The starting design is a 115-residue nanobody aimed at the UPF0102 protein NIES2104_25560 from Cyanophyceae. It sits along a helical stretch of the target and a nearby loop, making contact through all three CDRs and part of its framework. All structures and binding effects described here are computer predictions, not laboratory measurements.

Target: MDLPNSTSDLGTLGETFVAEWLQSQGAIVLAHQWNCRSGELDLVVKTADEIIAFVEVKTRSRGNWDSDGALSITLTKQRKILTAAQLFLLKHPEFENLPCRFDVALVRYTKKRGNPPTPATSPHLTKNQFSLQDYICNAFD

Starting nanobody: QVQLQESGGGLVQAGGSLRLSCAASGSIPSKYIMTWYRQAPGKQREWVATMPLLGSPYYASSVEGRFTLSRDNAKNTVYLQMNSLKPEDTAVYYCNLDDRRGDYWGQGTQVTVSS

Computed backbone of the complex, before any changes:
Amino acid sequence: MDLPNSTSDLGTLGETFVAEWLQSQGAIVLAHQWNCRSGELDLVVKTADEIIAFVEVKTRSRGNWDSDGALSITLTKQRKILTAAQLFLLKHPEFENLPCRFDVALVRYTKKRGNPPTPATSPHLTKNQFSLQDYICNAFD
Amino acid sequence: QVQLQESGGGLVQAGGSLRLSCAASGSIPSKYIMTWYRQAPGKQREWVATMPLLGSPYYASSVEGRFTLSRDNAKNTVYLQMNSLKPEDTAVYYCNLDDRRGDYWGQGTQVTVSS
Repeated sequence: MDLPNSTSDLGTLGETFVAEWLQSQGAIVLAHQWNCRSGELDLVVKTADEIIAFVEVKTRSRGNWDSDGALSITLTKQRKILTAAQLFLLKHPEFENLPCRFDVALVRYTKKRGNPPTPATSPHLTKNQFSLQDYICNAFD
Repeated sequence: QVQLQESGGGLVQAGGSLRLSCAASGSIPSKYIMTWYRQAPGKQREWVATMPLLGSPYYASSVEGRFTLSRDNAKNTVYLQMNSLKPEDTAVYYCNLDDRRGDYWGQGTQVTVSS
């Protein structure tokens, strides 16, 4: 029995979609999937207003959109994001005097009904099938 | 270069307590993150607790309420106080220090909790 596409594949594509949207708003992407022992940062950007934003991206398909818990970030996850951000800034002193914030991007992926199936790989999961449902500035601290 | 040495492991009966130490020596940075991990035989290494740069320590759900991190900056040492120990806590415990230059690991200390 074949399993459906993994959520991590969809999650990475959602992060790419958000990164492109932020760039269209004038941001510079500083990191994507930045890892340390204490956690992971989905996106790190410098906004046009010279703010460092640490962006957590949550992507869901139509099949998952009814889950109320999918929109919240647990306290432990928030602590890991905060710790990873602290380390990111420690390793990048050129940003130490810039204000920073923690944002959440909510992304919806919609399979298009009636389109013929493509035999192609994940490049066909592009921005046409993703939409930004919400972008929450300063979602936690 | 930073060197880490864990100590304080040993054999203890279930319900008992141990205090692990992670002492740093060498070129010790003023800012660092300290994290405890553990690994039981045949299992993957598991996160236990983190002492961040800023804010309060935080813990894996399996140990929250029983384990407490503290820091003694004068001794360059982070402590893991382990209370109400269970056989499931049996593992080699490792500390990790992460700073501007990279991350560093200790050699580990064995904790064995008997029933």

Numbering is sequential along each chain, with no antibody scheme. The target's helical face runs from Thr76 to Lys91, and its loop presents Arg37 and Ser38. Each round tests one or two swaps against the baseline, the best design so far.

## Round 1: D103Q

Problem: What does D103Q do in CDR3?

Solution: It ranks worse. Asp103 forms a salt bridge with the target's Arg37, whereas neutral glutamine only grazes it. The lost charge pairing is the likely cost.

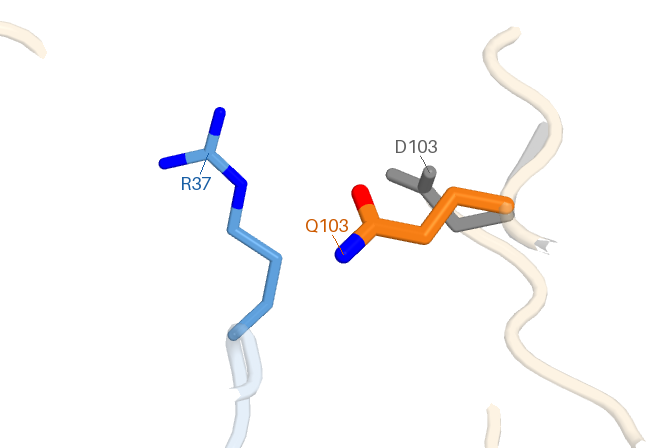
D103Q beside target Arg37, with the old side chain gray, the new one orange and target residues blue. Here and below, any dashes link polar atoms that lie close in one sampled model; the text counts only contacts that most of the models share.

## Round 2: L53S

Problem: How does L53S fare in CDR2?

Solution: The swap is computed to be strongly unfavorable. Leu53 rests against target Gln86 and Leu90, and its backbone hydrogen-bonds to Gln86. With serine, no reliable binding arrangement emerges, suggesting that this spot needs hydrophobic bulk.

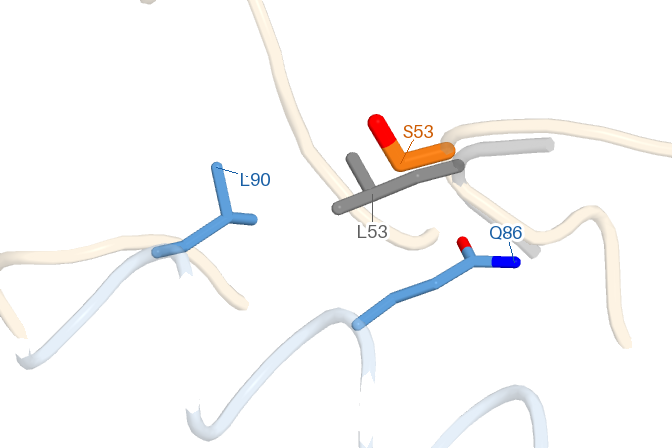
L53S with target Gln86 and Leu90.

## Round 3: D98G

Problem: What happens with D98G in CDR3?

Solution: It ranks far worse. Asp98 touches target Leu87 and forms a salt bridge with Lys91, while the glycine variant cannot be placed with confidence. Removing the side chain may leave a gap and loosen the loop.

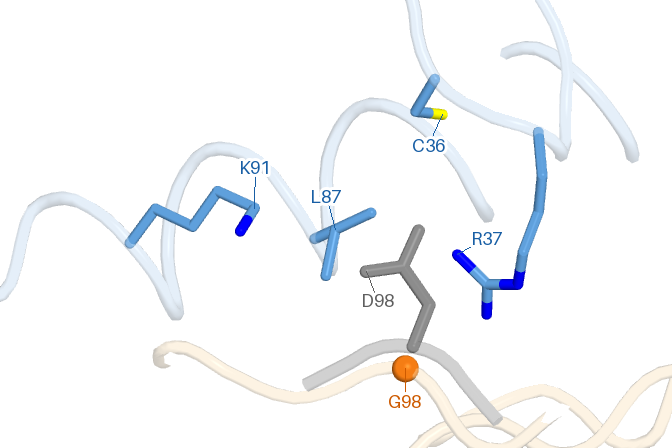
D98G with target Cys36, Arg37, Leu87 and Lys91.

## Round 4: K31F and I33Y

Problem: How does CDR1 take two aromatics, K31F and I33Y?

Solution: The pair ranks far worse. Lys31 lies against target Leu90, and Ile33 against Thr83 and Leu87, but the variant has no dependable pose. The rings may crowd the helix, though their effects cannot be separated.

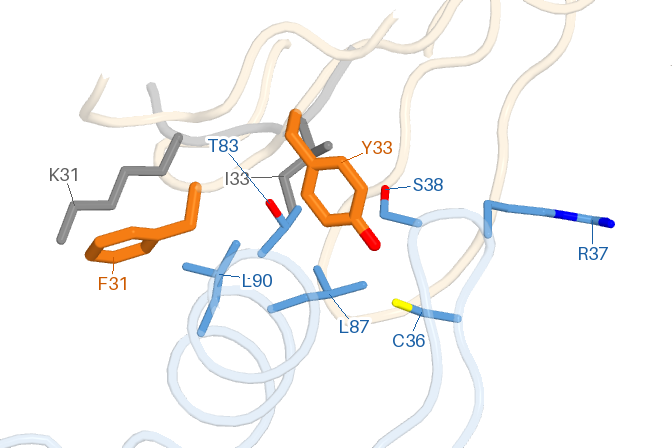
K31F and I33Y laid onto the earlier pose, with target Cys36, Arg37, Ser38, Thr83, Leu87 and Leu90.

## Round 5: L54I and Y59T

Problem: What comes of pairing L54I with Y59T in CDR2?

Solution: Together they are computed to be favorable, and both enter the baseline. Ile54 keeps leucine's backbone hydrogen bond to target Gln86, and position 59 makes no lasting target contact before or after. The contacts do not explain the gain, and neither swap can claim it alone.

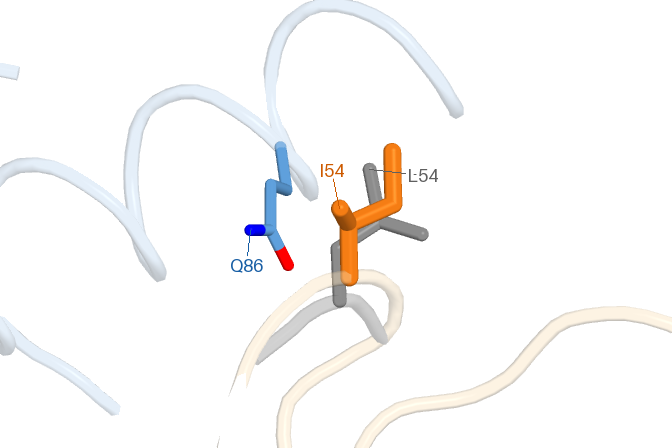
L54I beside target Gln86.

## Round 6: K31F and I33R

Problem: What if K31F comes with I33R?

Solution: This version ranks far worse. The contacts of Lys31 and Ile33 with the target helix give way to an uncertain pose. A long, charged arginine may sit poorly beside target Leu87, but Phe31 could also be responsible.

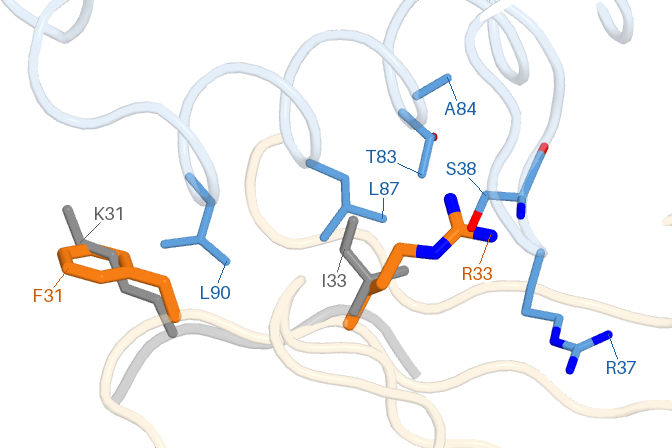
K31F and I33R laid onto the earlier pose, with target Arg37, Ser38, Thr83, Ala84, Leu87 and Leu90.

## Round 7: Y58W

Problem: How does the larger ring of Y58W do in CDR2?

Solution: It is computed to be highly unfavorable. Tyr58 leans on target Arg79 and hydrogen-bonds to that residue's backbone and to Thr83. Tryptophan touches Arg79 and Lys80 but makes neither bond, and the binder's Trp47 loses contact with target Thr76 and Lys80. Tyrosine's shape and hydroxyl both appear to matter.

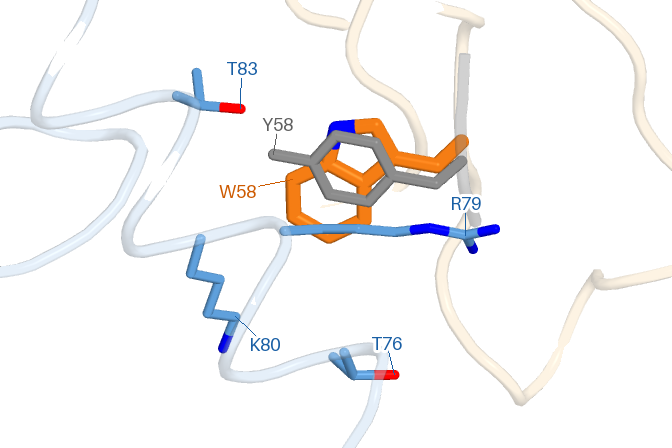
Y58W with target Thr76, Arg79, Lys80 and Thr83.

## Round 8: I33L and I54Y

Problem: What follows from I33L in CDR1 plus I54Y in CDR2?

Solution: The design ranks far worse. In the baseline, Ile33 meets target Thr83 and Leu87, and the Ile54 backbone bonds to Gln86. The variant finds no convincing placement, so it is unclear which change in shape does the damage.

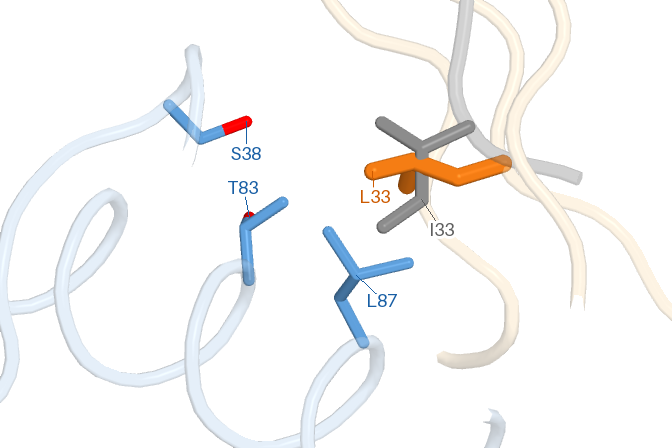
I33L with target Ser38, Thr83 and Leu87.

## Round 9: L53I

Problem: Does L53I, which moves a side-chain branch in CDR2, make a difference?

Solution: It ranks better and becomes the baseline. Ile53 retains the packing and backbone bond with target Gln86 but lets go of Leu90. Meanwhile, target Lys91 trades its salt bridge with binder Asp98 for a hydrogen bond to the backbone of binder Arg100. Hydrophobic bulk is preserved, though these mixed changes give no clear reason for the gain.

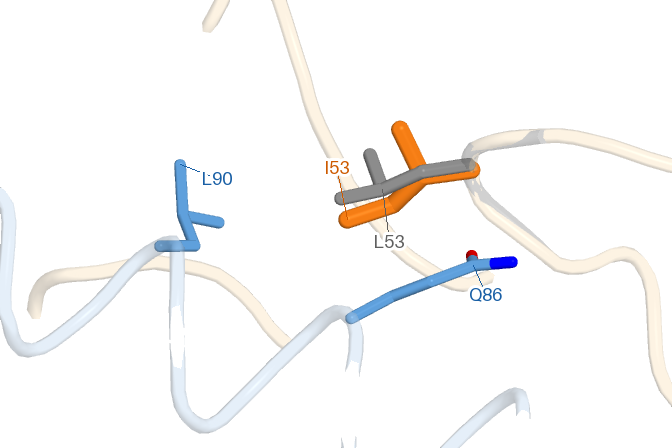
L53I with target Gln86 and Leu90.

## Round 10: D98E

Problem: What does lengthening a CDR3 acid with D98E do?

Solution: The swap is computed to be favorable and is carried forward. Asp98 now touches only target Leu87. Glutamate keeps that contact, packs against target Cys36 and Arg37, and hydrogen-bonds to Ser38 and the Arg37 backbone. Its extra reach seems to outweigh the loss of a backbone bond from binder Asp99 to target Lys91.

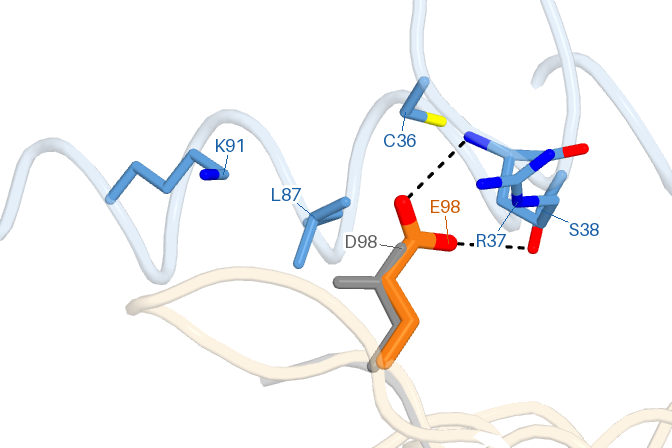
D98E with target Cys36, Arg37, Ser38, Leu87 and Lys91.

## Round 11: R100G and D103Q

Problem: How does CDR3 respond when R100G and D103Q remove two charges?

Solution: The result ranks worse. Arg100 lies on target Leu90 and bonds through its backbone to Lys91, while glycine only brushes the helix. Gln103 reduces the salt bridge with target Arg37 to a hydrogen bond. D103Q was unfavorable alone, so glycine's share is uncertain.

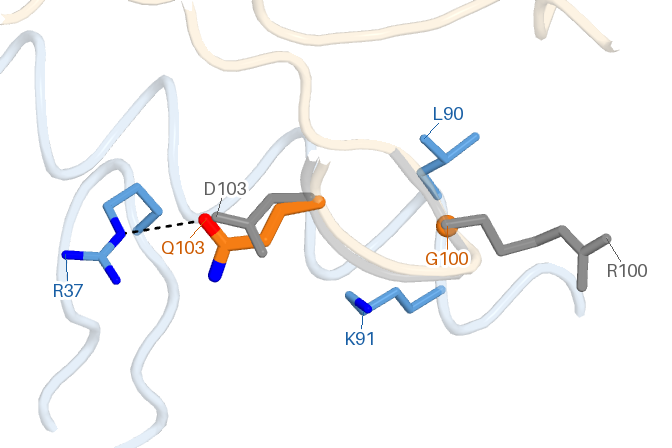
R100G and D103Q with target Arg37, Leu90 and Lys91.

## Round 12: R100Y

Problem: Where does R100Y leave the design?

Solution: It ranks about the same, so Arg100 stays. Tyrosine still meets target Leu90 but drops the backbone bond to Lys91, while binder Tyr58 gains contact with target Lys80. These changes may offset each other.

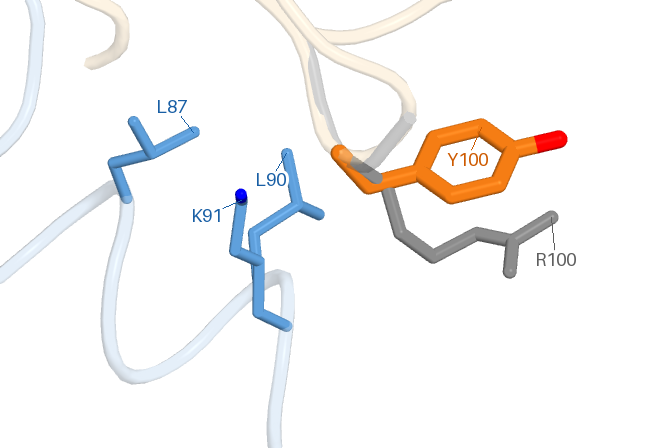
R100Y with target Leu87, Leu90 and Lys91.

## Round 13: N96E

Problem: What is the effect of another CDR3 acid, N96E?

Solution: It is computed to be roughly neutral and is not kept. Asn96 hardly reaches target Arg37. Glutamate settles against it but forms no salt bridge, which may be why little changes.

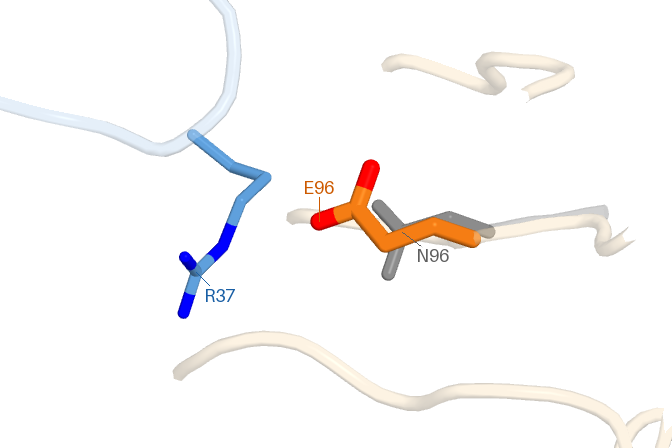
N96E beside target Arg37.

## Round 14: K31I

Problem: How does the hydrophobic swap K31I fare in CDR1?

Solution: It ranks worse than the baseline. Both side chains contact target Leu90, but binder Arg100 loses its backbone bond to target Lys91. That bond also vanished without penalty in round 12, so the contacts leave this result largely unexplained.

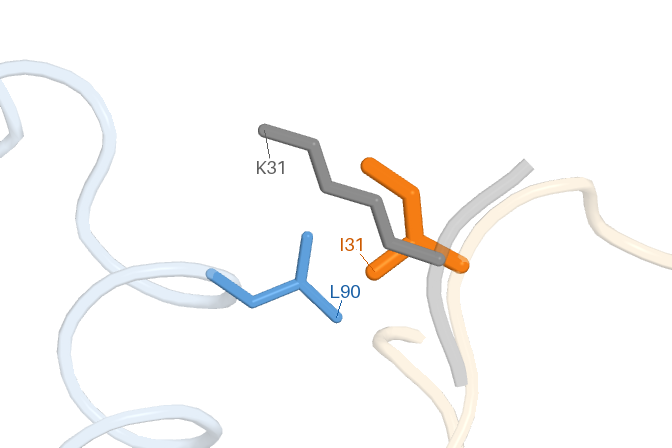
K31I beside target Leu90.

## Round 15: Y58E

Problem: What happens when Y58E exchanges a CDR2 ring for an acid?

Solution: The swap is computed to be very unfavorable. Glutamate still touches target Arg79 but lacks tyrosine's hydrogen bonds to its backbone and to Thr83. In the binder's framework, Tyr37 parts from target Arg37, and Trp47 from target Thr76. Even near basic residues, a negative charge apparently cannot replace tyrosine's fit.

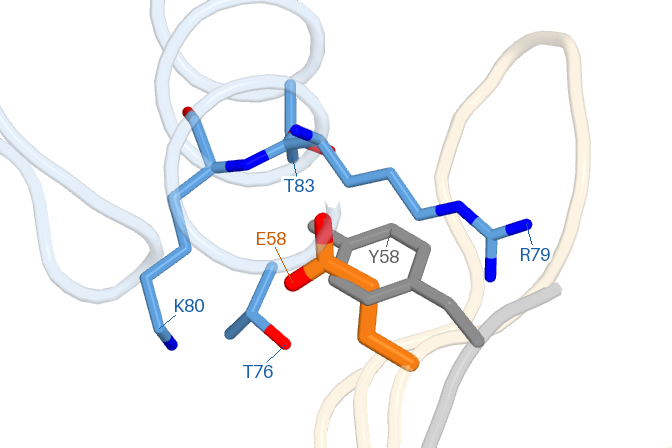
Y58E with target Thr76, Arg79, Lys80 and Thr83.

## What this target wants

The best design carries L53I, L54I, Y59T and D98E. It ranks far better than the start, with a confidently predicted interface.

Final nanobody: QVQLQESGGGLVQAGGSLRLSCAASGSIPSKYIMTWYRQAPGKQREWVATMPIIGSPYTASSVEGRFTLSRDNAKNTVYLQMNSLKPEDTAVYYCNLEDRRGDYWGQGTQVTVSS

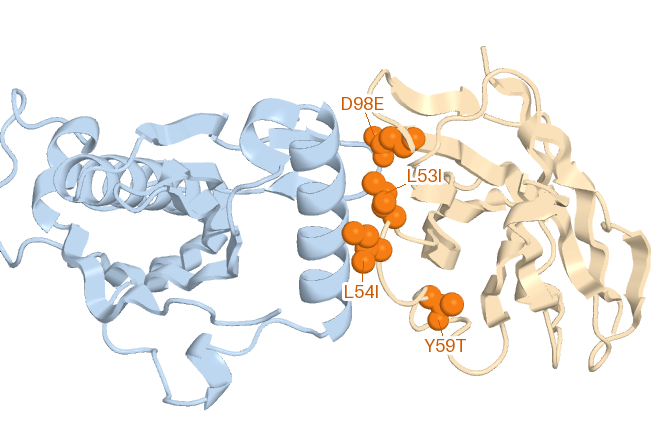
The final complex, with the target pale blue, the binder pale orange and side chains changed from the start as orange spheres.

At the target's loop, the predictions favor two binder acids: Glu98, long enough to hydrogen-bond to Arg37 and Ser38, and Asp103, paired with the charge of Arg37. The binder's Tyr37 and Trp105 pack against the same arginine.

Along the helix, they favor Tyr58 bonding to target Arg79 and Thr83, with binder Trp47 covering target Thr76 and Lys80. Position 53 prefers a branched hydrophobe, and the backbones of Ile53 and Ile54 hold target Gln86. Lys31 and Ile33 are best retained against target Leu90, Thr83 and Leu87, although position 33 was never changed alone. There is more freedom at binder position 100, which accepts arginine or tyrosine, and at 96, which accepts asparagine or glutamate.

The predictions argue against serine at 53, glycine at 98, glutamine at 103, isoleucine at 31, tryptophan or glutamate at 58, bulky pairs in CDR1, and Leu33 combined with Tyr54.